# A minibinder against RNA pyrophosphohydrolase

The target, RNA pyrophosphohydrolase: MEEVKVVYALIKNVDYHILMVHNHEGHWSLPGGKVETDETLIEATIREVHEETGYLVEVGKLLAVNESKLTSRNHHALFFTFEAQVISGVEEIALPDEITNIEWVPIEIANSRMPYYREGIDKLY

The starting binder, 67 residues long: MKEYNLKNKEEVKELLRVLFEKFGYDPNDEELIEEIADTVVEIADSLSMEAIEVLVKEMVKAKEENQ

A model of the two together, with the target as the first chain:
Amino acid sequence: MEEVKVVYALIKNVDYHILMVHNHEGHWSLPGGKVETDETLIEATIREVHEETGYLVEVGKLLAVNESKLTSRNHHALFFTFEAQVISGVEEIALPDEITNIEWVPIEIANSRMPYYREGIDKLY
Amino acid sequence: MKEYNLKNKEEVKELLRVLFEKFGYDPNDEELIEEIADTVVEIADSLSMEAIEVLVKEMVKAKEENQ
């Protein structure tokens, strides 16, 4: 079974707001995406954050792994959520064909947009 | 077939040595095994064995690239 690996970056600012991106399909998520061939998870996280938001981040601790397995569709996906911190860059929608908006949001907004973490995003620290 | 208690760090380390040998990593690399075991005990008890194998491979890959 071929698995797909996806990374997400949990990035907080000084107000403990979470960086999120909005795609053209109408969904908000943490910055992230598919891991490419010959790329480490950390490399993918840095690349996706930079491509989607313009920020360069330092990647920290692995906070969670979530598994999605749909045998009826021969689908197996692993979602790796990393802590990350902005070290430089200017916020920019660099991929307007994919990303329509970028927001820093309070944790309760982030949890409502991504209800996939069992005890909420604030429990991942 | 042996079952492992993924909340028990010593059992996780035993599993990791088996996987390291299976994947061709050094099963005597105690420092790396210790580090990966800490992560597995914390986050992996609900994962399938297939997912744990992917996690282990990715963690080894990340350590080799940072050296």

The site centered on target strands carrying the hydrophobic residues Ala64, Val65 and Leu78, with Leu62 in an adjoining loop and the charged Glu3, Lys5 and Glu67 nearby. To one side lay a largely acidic stretch of the target, from Asp38 to Glu43. The binder met this surface with its second helix, its third helix and the loop between them.

Every structure and binding effect described here was computed, not measured. Each design was made from, and compared with, the best one so far, called the incumbent.

## The third helix against the strands

E42D/E50Y likely made the binder tighter than the starting design, according to the prediction. On the binder's third helix, Glu50 had formed a salt bridge with target Lys69, whereas Tyr50 lay against target Glu3, His76 and Leu78. On the second helix, Glu42 had grazed target Lys61, and Asp42 only grazed target Leu62.

Elsewhere, binder Ser46 gained a hydrogen bond to the backbone of target Val65, and binder Leu55 met target Leu62. Binder Ser48 lost its backbone hydrogen bond to target Glu67, and binder Val54 left target Glu3. The broad aromatic ring was a plausible source of the gain, although the two mutations were not separated. Both were carried forward.

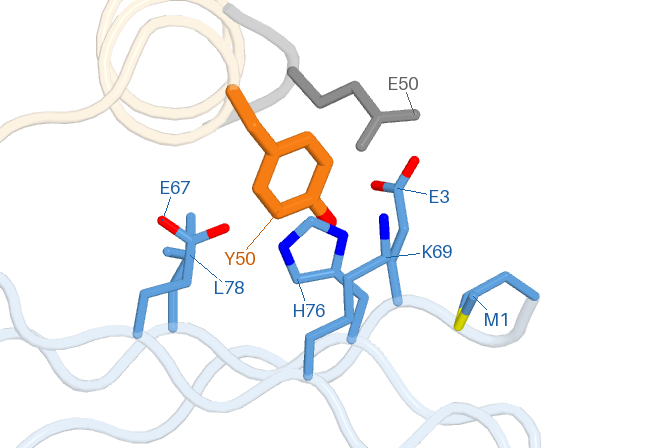
E50Y, with the old side chain in gray, the new one in orange, and target residues including Glu3, Lys69, His76 and Leu78 in blue. Dashes in these pictures mark polar contacts in a single prediction; the discussion ignores those that don't recur across predictions.

The Y50E/A51Y variant was predicted to be a far weaker binder than the incumbent. Binder Tyr50 and Ala51 had both rested on target Leu78, and the variant could not be placed reliably, so its contacts were unknown. Removing one ring may have uncovered the strands while adding another crowded a space suited to alanine.

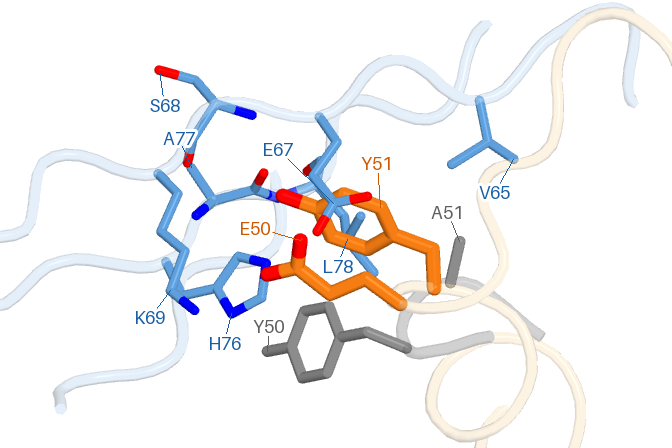
Y50E and A51Y, laid onto the incumbent's pose, near target Val65, Glu67, His76 and Leu78.

Y50K/K61G made predicted binding much weaker. The design gave up the binder's Tyr50 ring along with its Lys61, which had leaned on target Asp38 and hydrogen-bonded to the backbone of target Glu39. No trustworthy pose emerged. Glycine also tends to destabilize helices, so either mutation could have done the damage.

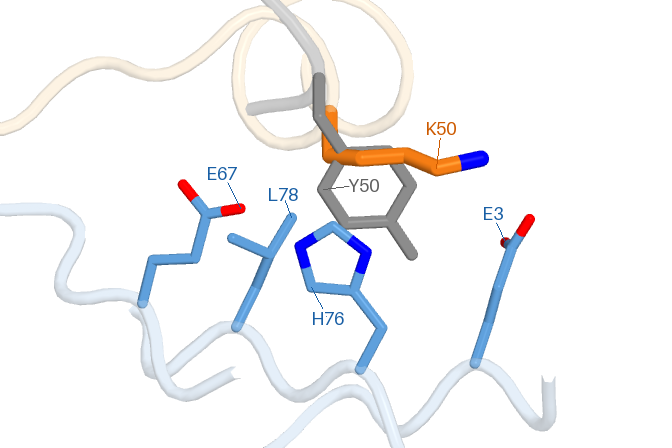
Y50K, laid onto the incumbent's pose, beside target Glu3, Glu67, His76 and Leu78.

Computed affinity after E58W was sharply reduced. Binder Glu58, midway along the third helix, had fitted against target Lys5 and Leu41 and formed a salt bridge with that lysine. With tryptophan there, the complex had no dependable arrangement. Lost charge pairing and added bulk were both reasonable explanations.

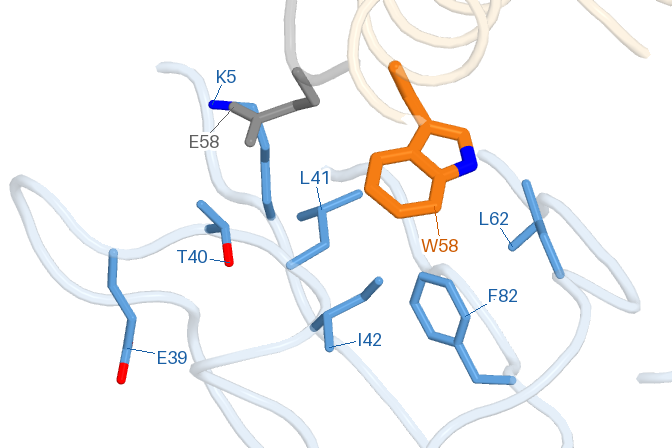
E58W among target residues including Lys5, Leu41, Leu62 and Phe82.

Y50T/A62N, the next pair examined, severely impaired modelled binding. Binder Ala62 had only brushed target Thr40, while Tyr50 had spread across the target's strands, and the new side chains could not be located with confidence. Threonine was probably too short to replace the ring, but asparagine, a poor helix former, may also have contributed.

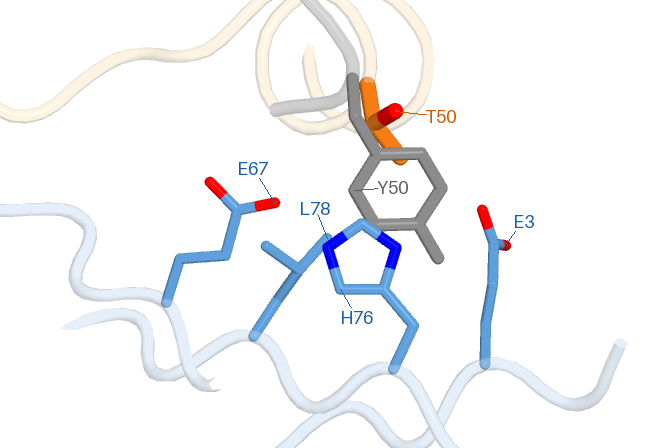
Y50T with target Glu3, Glu67, His76 and Leu78.

L55I/K61H in the binder was expected to lower affinity greatly. Binder Leu55 had touched target Leu62, and binder Lys61 had reached target Asp38 and Glu39; the variant's position was uncertain. Isoleucine branches closer to the backbone than leucine, and histidine is shorter than lysine and usually neutral, so either could have disturbed the fit of the third helix.

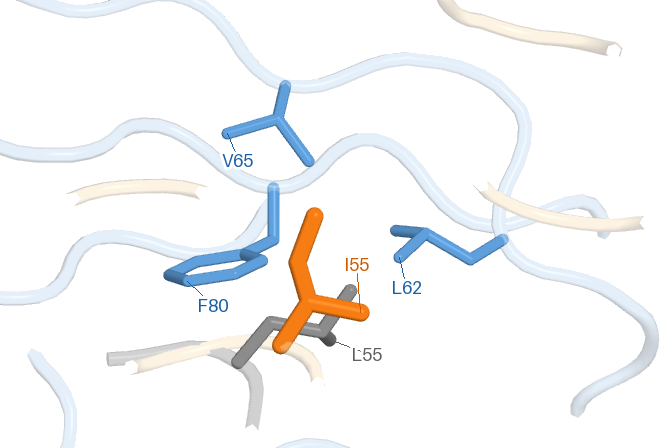
L55I beside target Leu62, Val65 and Phe80.

E58V likely made the binder far looser than the incumbent, as modelled. Valine could not reproduce the salt bridge from binder Glu58 to target Lys5, and no reliable complex was obtained. Since a small hydrophobic residue fared badly just as a large one had, the missing carboxylate seemed a better common explanation than size.

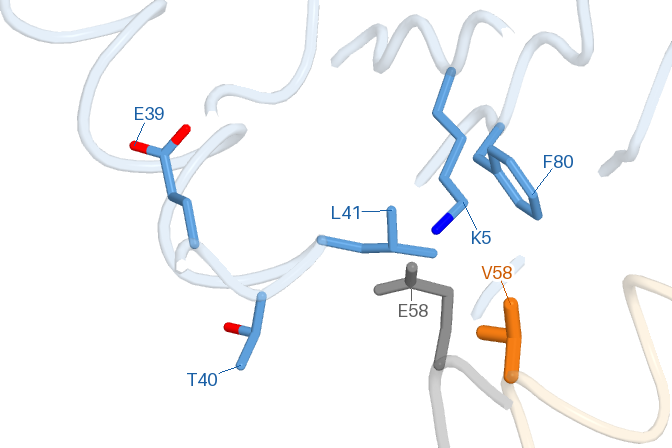
E58V with target Lys5, Glu39, Thr40, Leu41 and Phe80.

## The connecting loop

The S46V variant was computed to be a much weaker binder than the incumbent. Ser46, in the loop before the binder's third helix, had hydrogen-bonded to the backbone of target Val65. Valine removed the hydroxyl and added a branch close to the main chain, which may have strained or crowded the loop. Without a credible pose, these possibilities could not be distinguished.

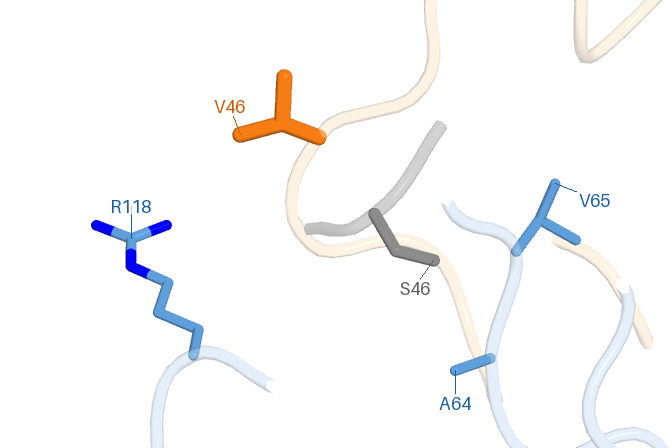
S46V, laid onto the incumbent's pose, near target Ala64, Val65 and Arg118.

## The third helix and the acidic stretch

K22R/K61E made binding far weaker in the prediction. Binder position 22, on the first helix, had no persistent target contact as either lysine or arginine. At binder position 61, glutamate lost the lysine's contacts with target Asp38 and Glu39 and found no stable replacement. Repulsion from those acidic residues was the likelier cause, though K22R was not tested separately.

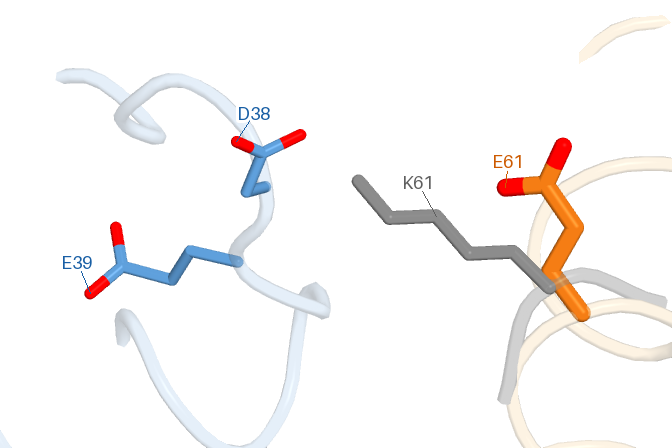
K61E with target Asp38 and Glu39.

Predicted affinity after E65K was greatly improved. Near the end of the binder's third helix, Glu65 had sat close to another negative charge, target Glu43. Lys65 formed a salt bridge with that residue and a hydrogen bond to the backbone of target Asp38. Turning a repulsion into an attraction probably explained the gain, which came even though binder Lys61 now lay near the like-charged target Lys5 and binder Ser46 lost its hydrogen bond to target Val65. This design became the incumbent.

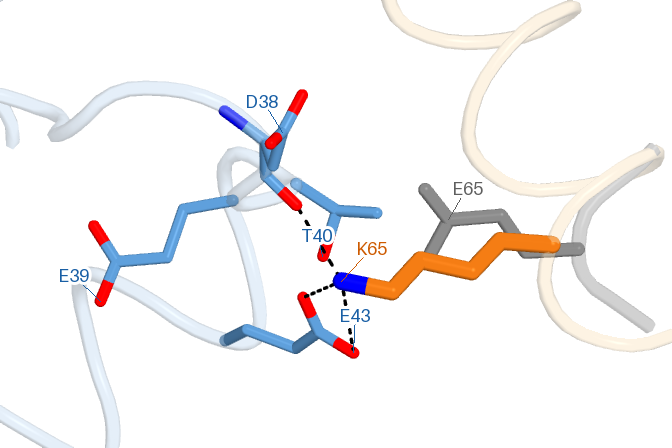
E65K with target Asp38, Glu39, Thr40 and Glu43.

Y50K/K61R, examined on this new background, badly impaired predicted binding. Binder Tyr50 had by now added a hydrogen bond to target Glu3. Lys50 formed a salt bridge with that glutamate and still touched target His76, but it no longer covered target Leu78, and binder Val54 slipped off target Lys5. Binder Arg61 kept the hydrogen bond to the backbone of target Glu39. The new salt bridge apparently could not compensate for lost packing, although this design alone could not apportion the blame.

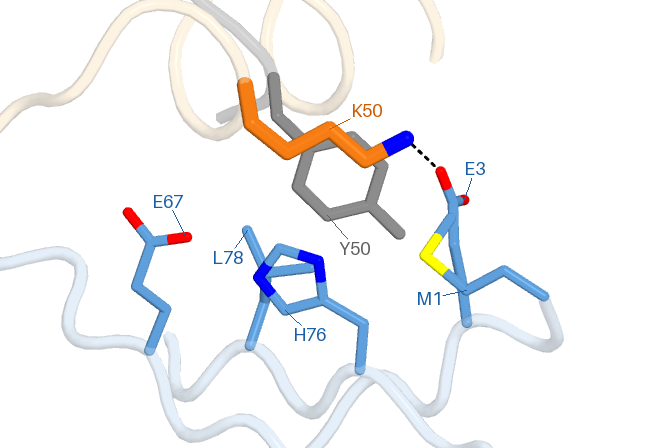
Y50K among target residues including Glu3, His76 and Leu78.

E58Y/K61H in the binder was expected to lower affinity steeply. It replaced the binder's partners for both the target Lys5 salt bridge and the target Glu39 backbone hydrogen bond, and left no convincing pose. The result fitted a need for glutamate at binder position 58, with the histidine's share unresolved.

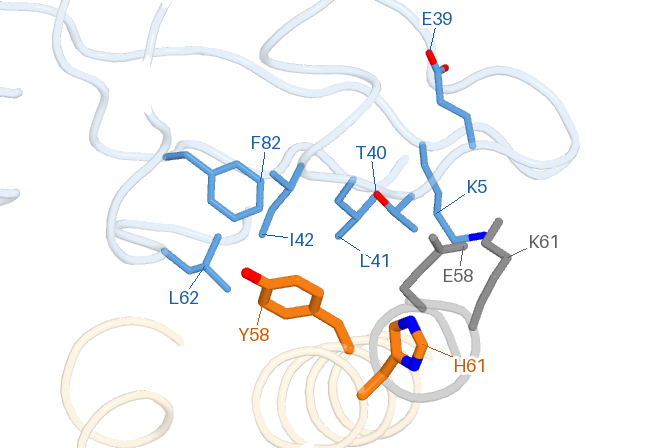
E58Y and K61H with target residues including Lys5, Glu39, Thr40 and Leu41.

## Both helices and the loop between them

D42T likely made the binder looser than the incumbent, by the computed comparison. Asp42 on the binder's second helix had lightly touched the target's Lys61 and Leu62, whereas Thr42 kept no lasting contact. Yet binder Asp45 gained a salt bridge with target Arg118, and binder Ser46 recovered its hydrogen bond to target Val65. The contacts did not readily explain the decline.

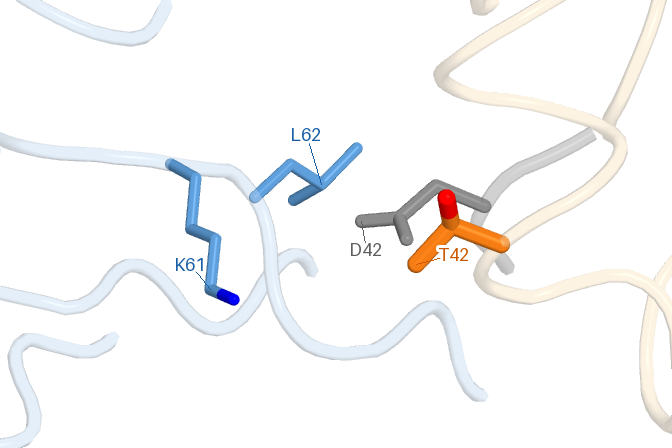
D42T beside target Lys61 and Leu62.

The K61R variant was about the same as the incumbent in predicted binding, and it was not carried forward. Like lysine, binder Arg61 hydrogen-bonded to the backbone of target Glu39 and sat near target Lys5, so either long, positive side chain seemed acceptable. This also clarified Y50K/K61R, made from the same incumbent: because K61R alone did little, that large loss pointed to Y50K.

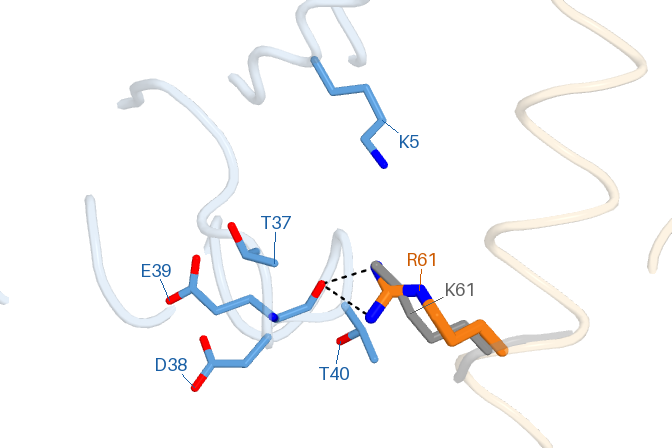
K61R with target Lys5, Thr37, Asp38, Glu39 and Thr40.

I43L made modelled binding stronger. On the binder's second helix, Ile43 had lain against target Leu62 and Leu63, while Leu43 retained only Leu62. Binder Thr39 and Leu55 also ceased to press on that target leucine, so the contacts offered no clear reason for the gain. Leucine's greater preference for helices may have helped. The mutation joined the incumbent.

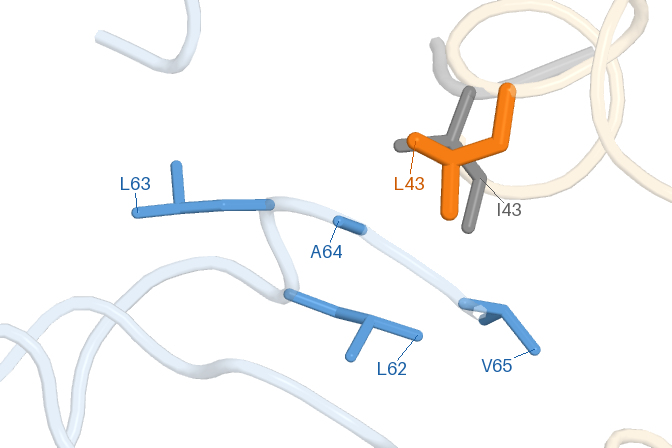
I43L with target Leu62, Leu63, Ala64 and Val65.

Expected affinity after T39V/Y50K was heavily reduced. Binder position 39, on the second helix, merely skimmed target Leu62 as either threonine or valine. Binder Lys50 again paired with target Glu3 and touched target His76, but both it and binder Ala51 lost contact with target Leu78. T39V was not isolated, but the pattern again suggested that covering this leucine mattered more than adding a charge pair.

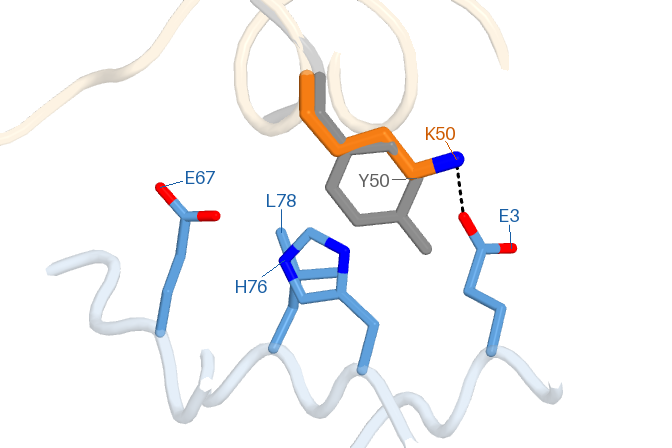
Y50K beside target Glu3, Glu67, His76 and Leu78.

S46I offered another look at the loop, and it strongly impaired predicted binding. Binder Ser46 had made only glancing contact with target Val65, whereas Ile46 settled against target Ala64 and Val65, so lost contact was no explanation. This incumbent also lacked the serine's hydrogen bond to the target. Taken with S46V, the result suggested that the loop tolerated branched hydrophobic side chains poorly at this position.

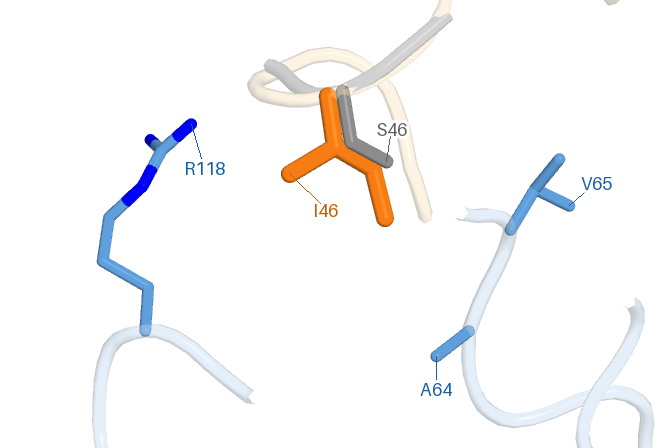
S46I with target Ala64, Val65 and Arg118.

## The interface as a whole

The best design carried E42D/I43L/E50Y/E65K. It was predicted to bind far better than the starting design, and its interface was modelled with confidence.

Its sequence: MKEYNLKNKEEVKELLRVLFEKFGYDPNDEELIEEIADTVVDLADSLSMYAIEVLVKEMVKAKEKNQ

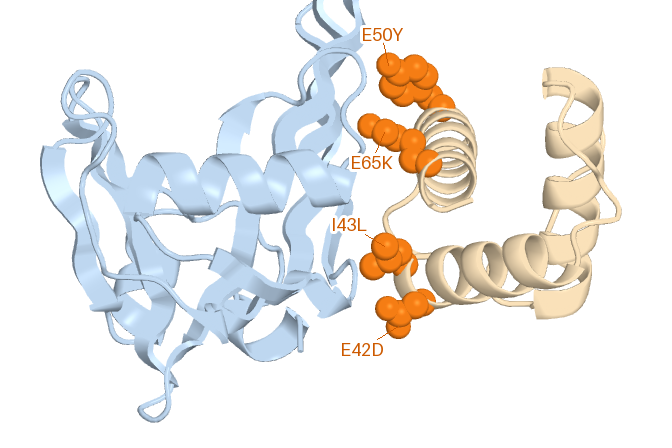
The whole final complex, with the target in pale blue, the binder in pale orange and the side chains that differ from the start as orange spheres.

The predictions favored a binder that covered the target's hydrophobic strands and complemented the charges beside them. On the third helix, that meant an aromatic Tyr50 across target Glu3, His76 and Leu78, with the small Ala51 and nonpolar Val54 sharing that leucine. Binder Leu43, preferred over isoleucine, met target Leu62. In the loop, binder Leu47 covered target Val65 and binder Ser48 hydrogen-bonded to target Glu67, though these two binder residues, like Val54, were never varied.

Farther along the third helix, the favored charge depended on the local partner: negative at binder position 58 for target Lys5, lysine or arginine at binder position 61 for the backbone of target Glu39, and lysine at binder position 65 for target Glu43 and the Asp38 backbone.

On the binder, the predictions argued against giving up the ring at 50, placing hydrophobic residues at 58, or turning acidic side chains toward the target's acidic stretch. They also favored serine over valine or isoleucine at 46 and aspartate over threonine at 42, so even positions with little target contact could not be changed freely.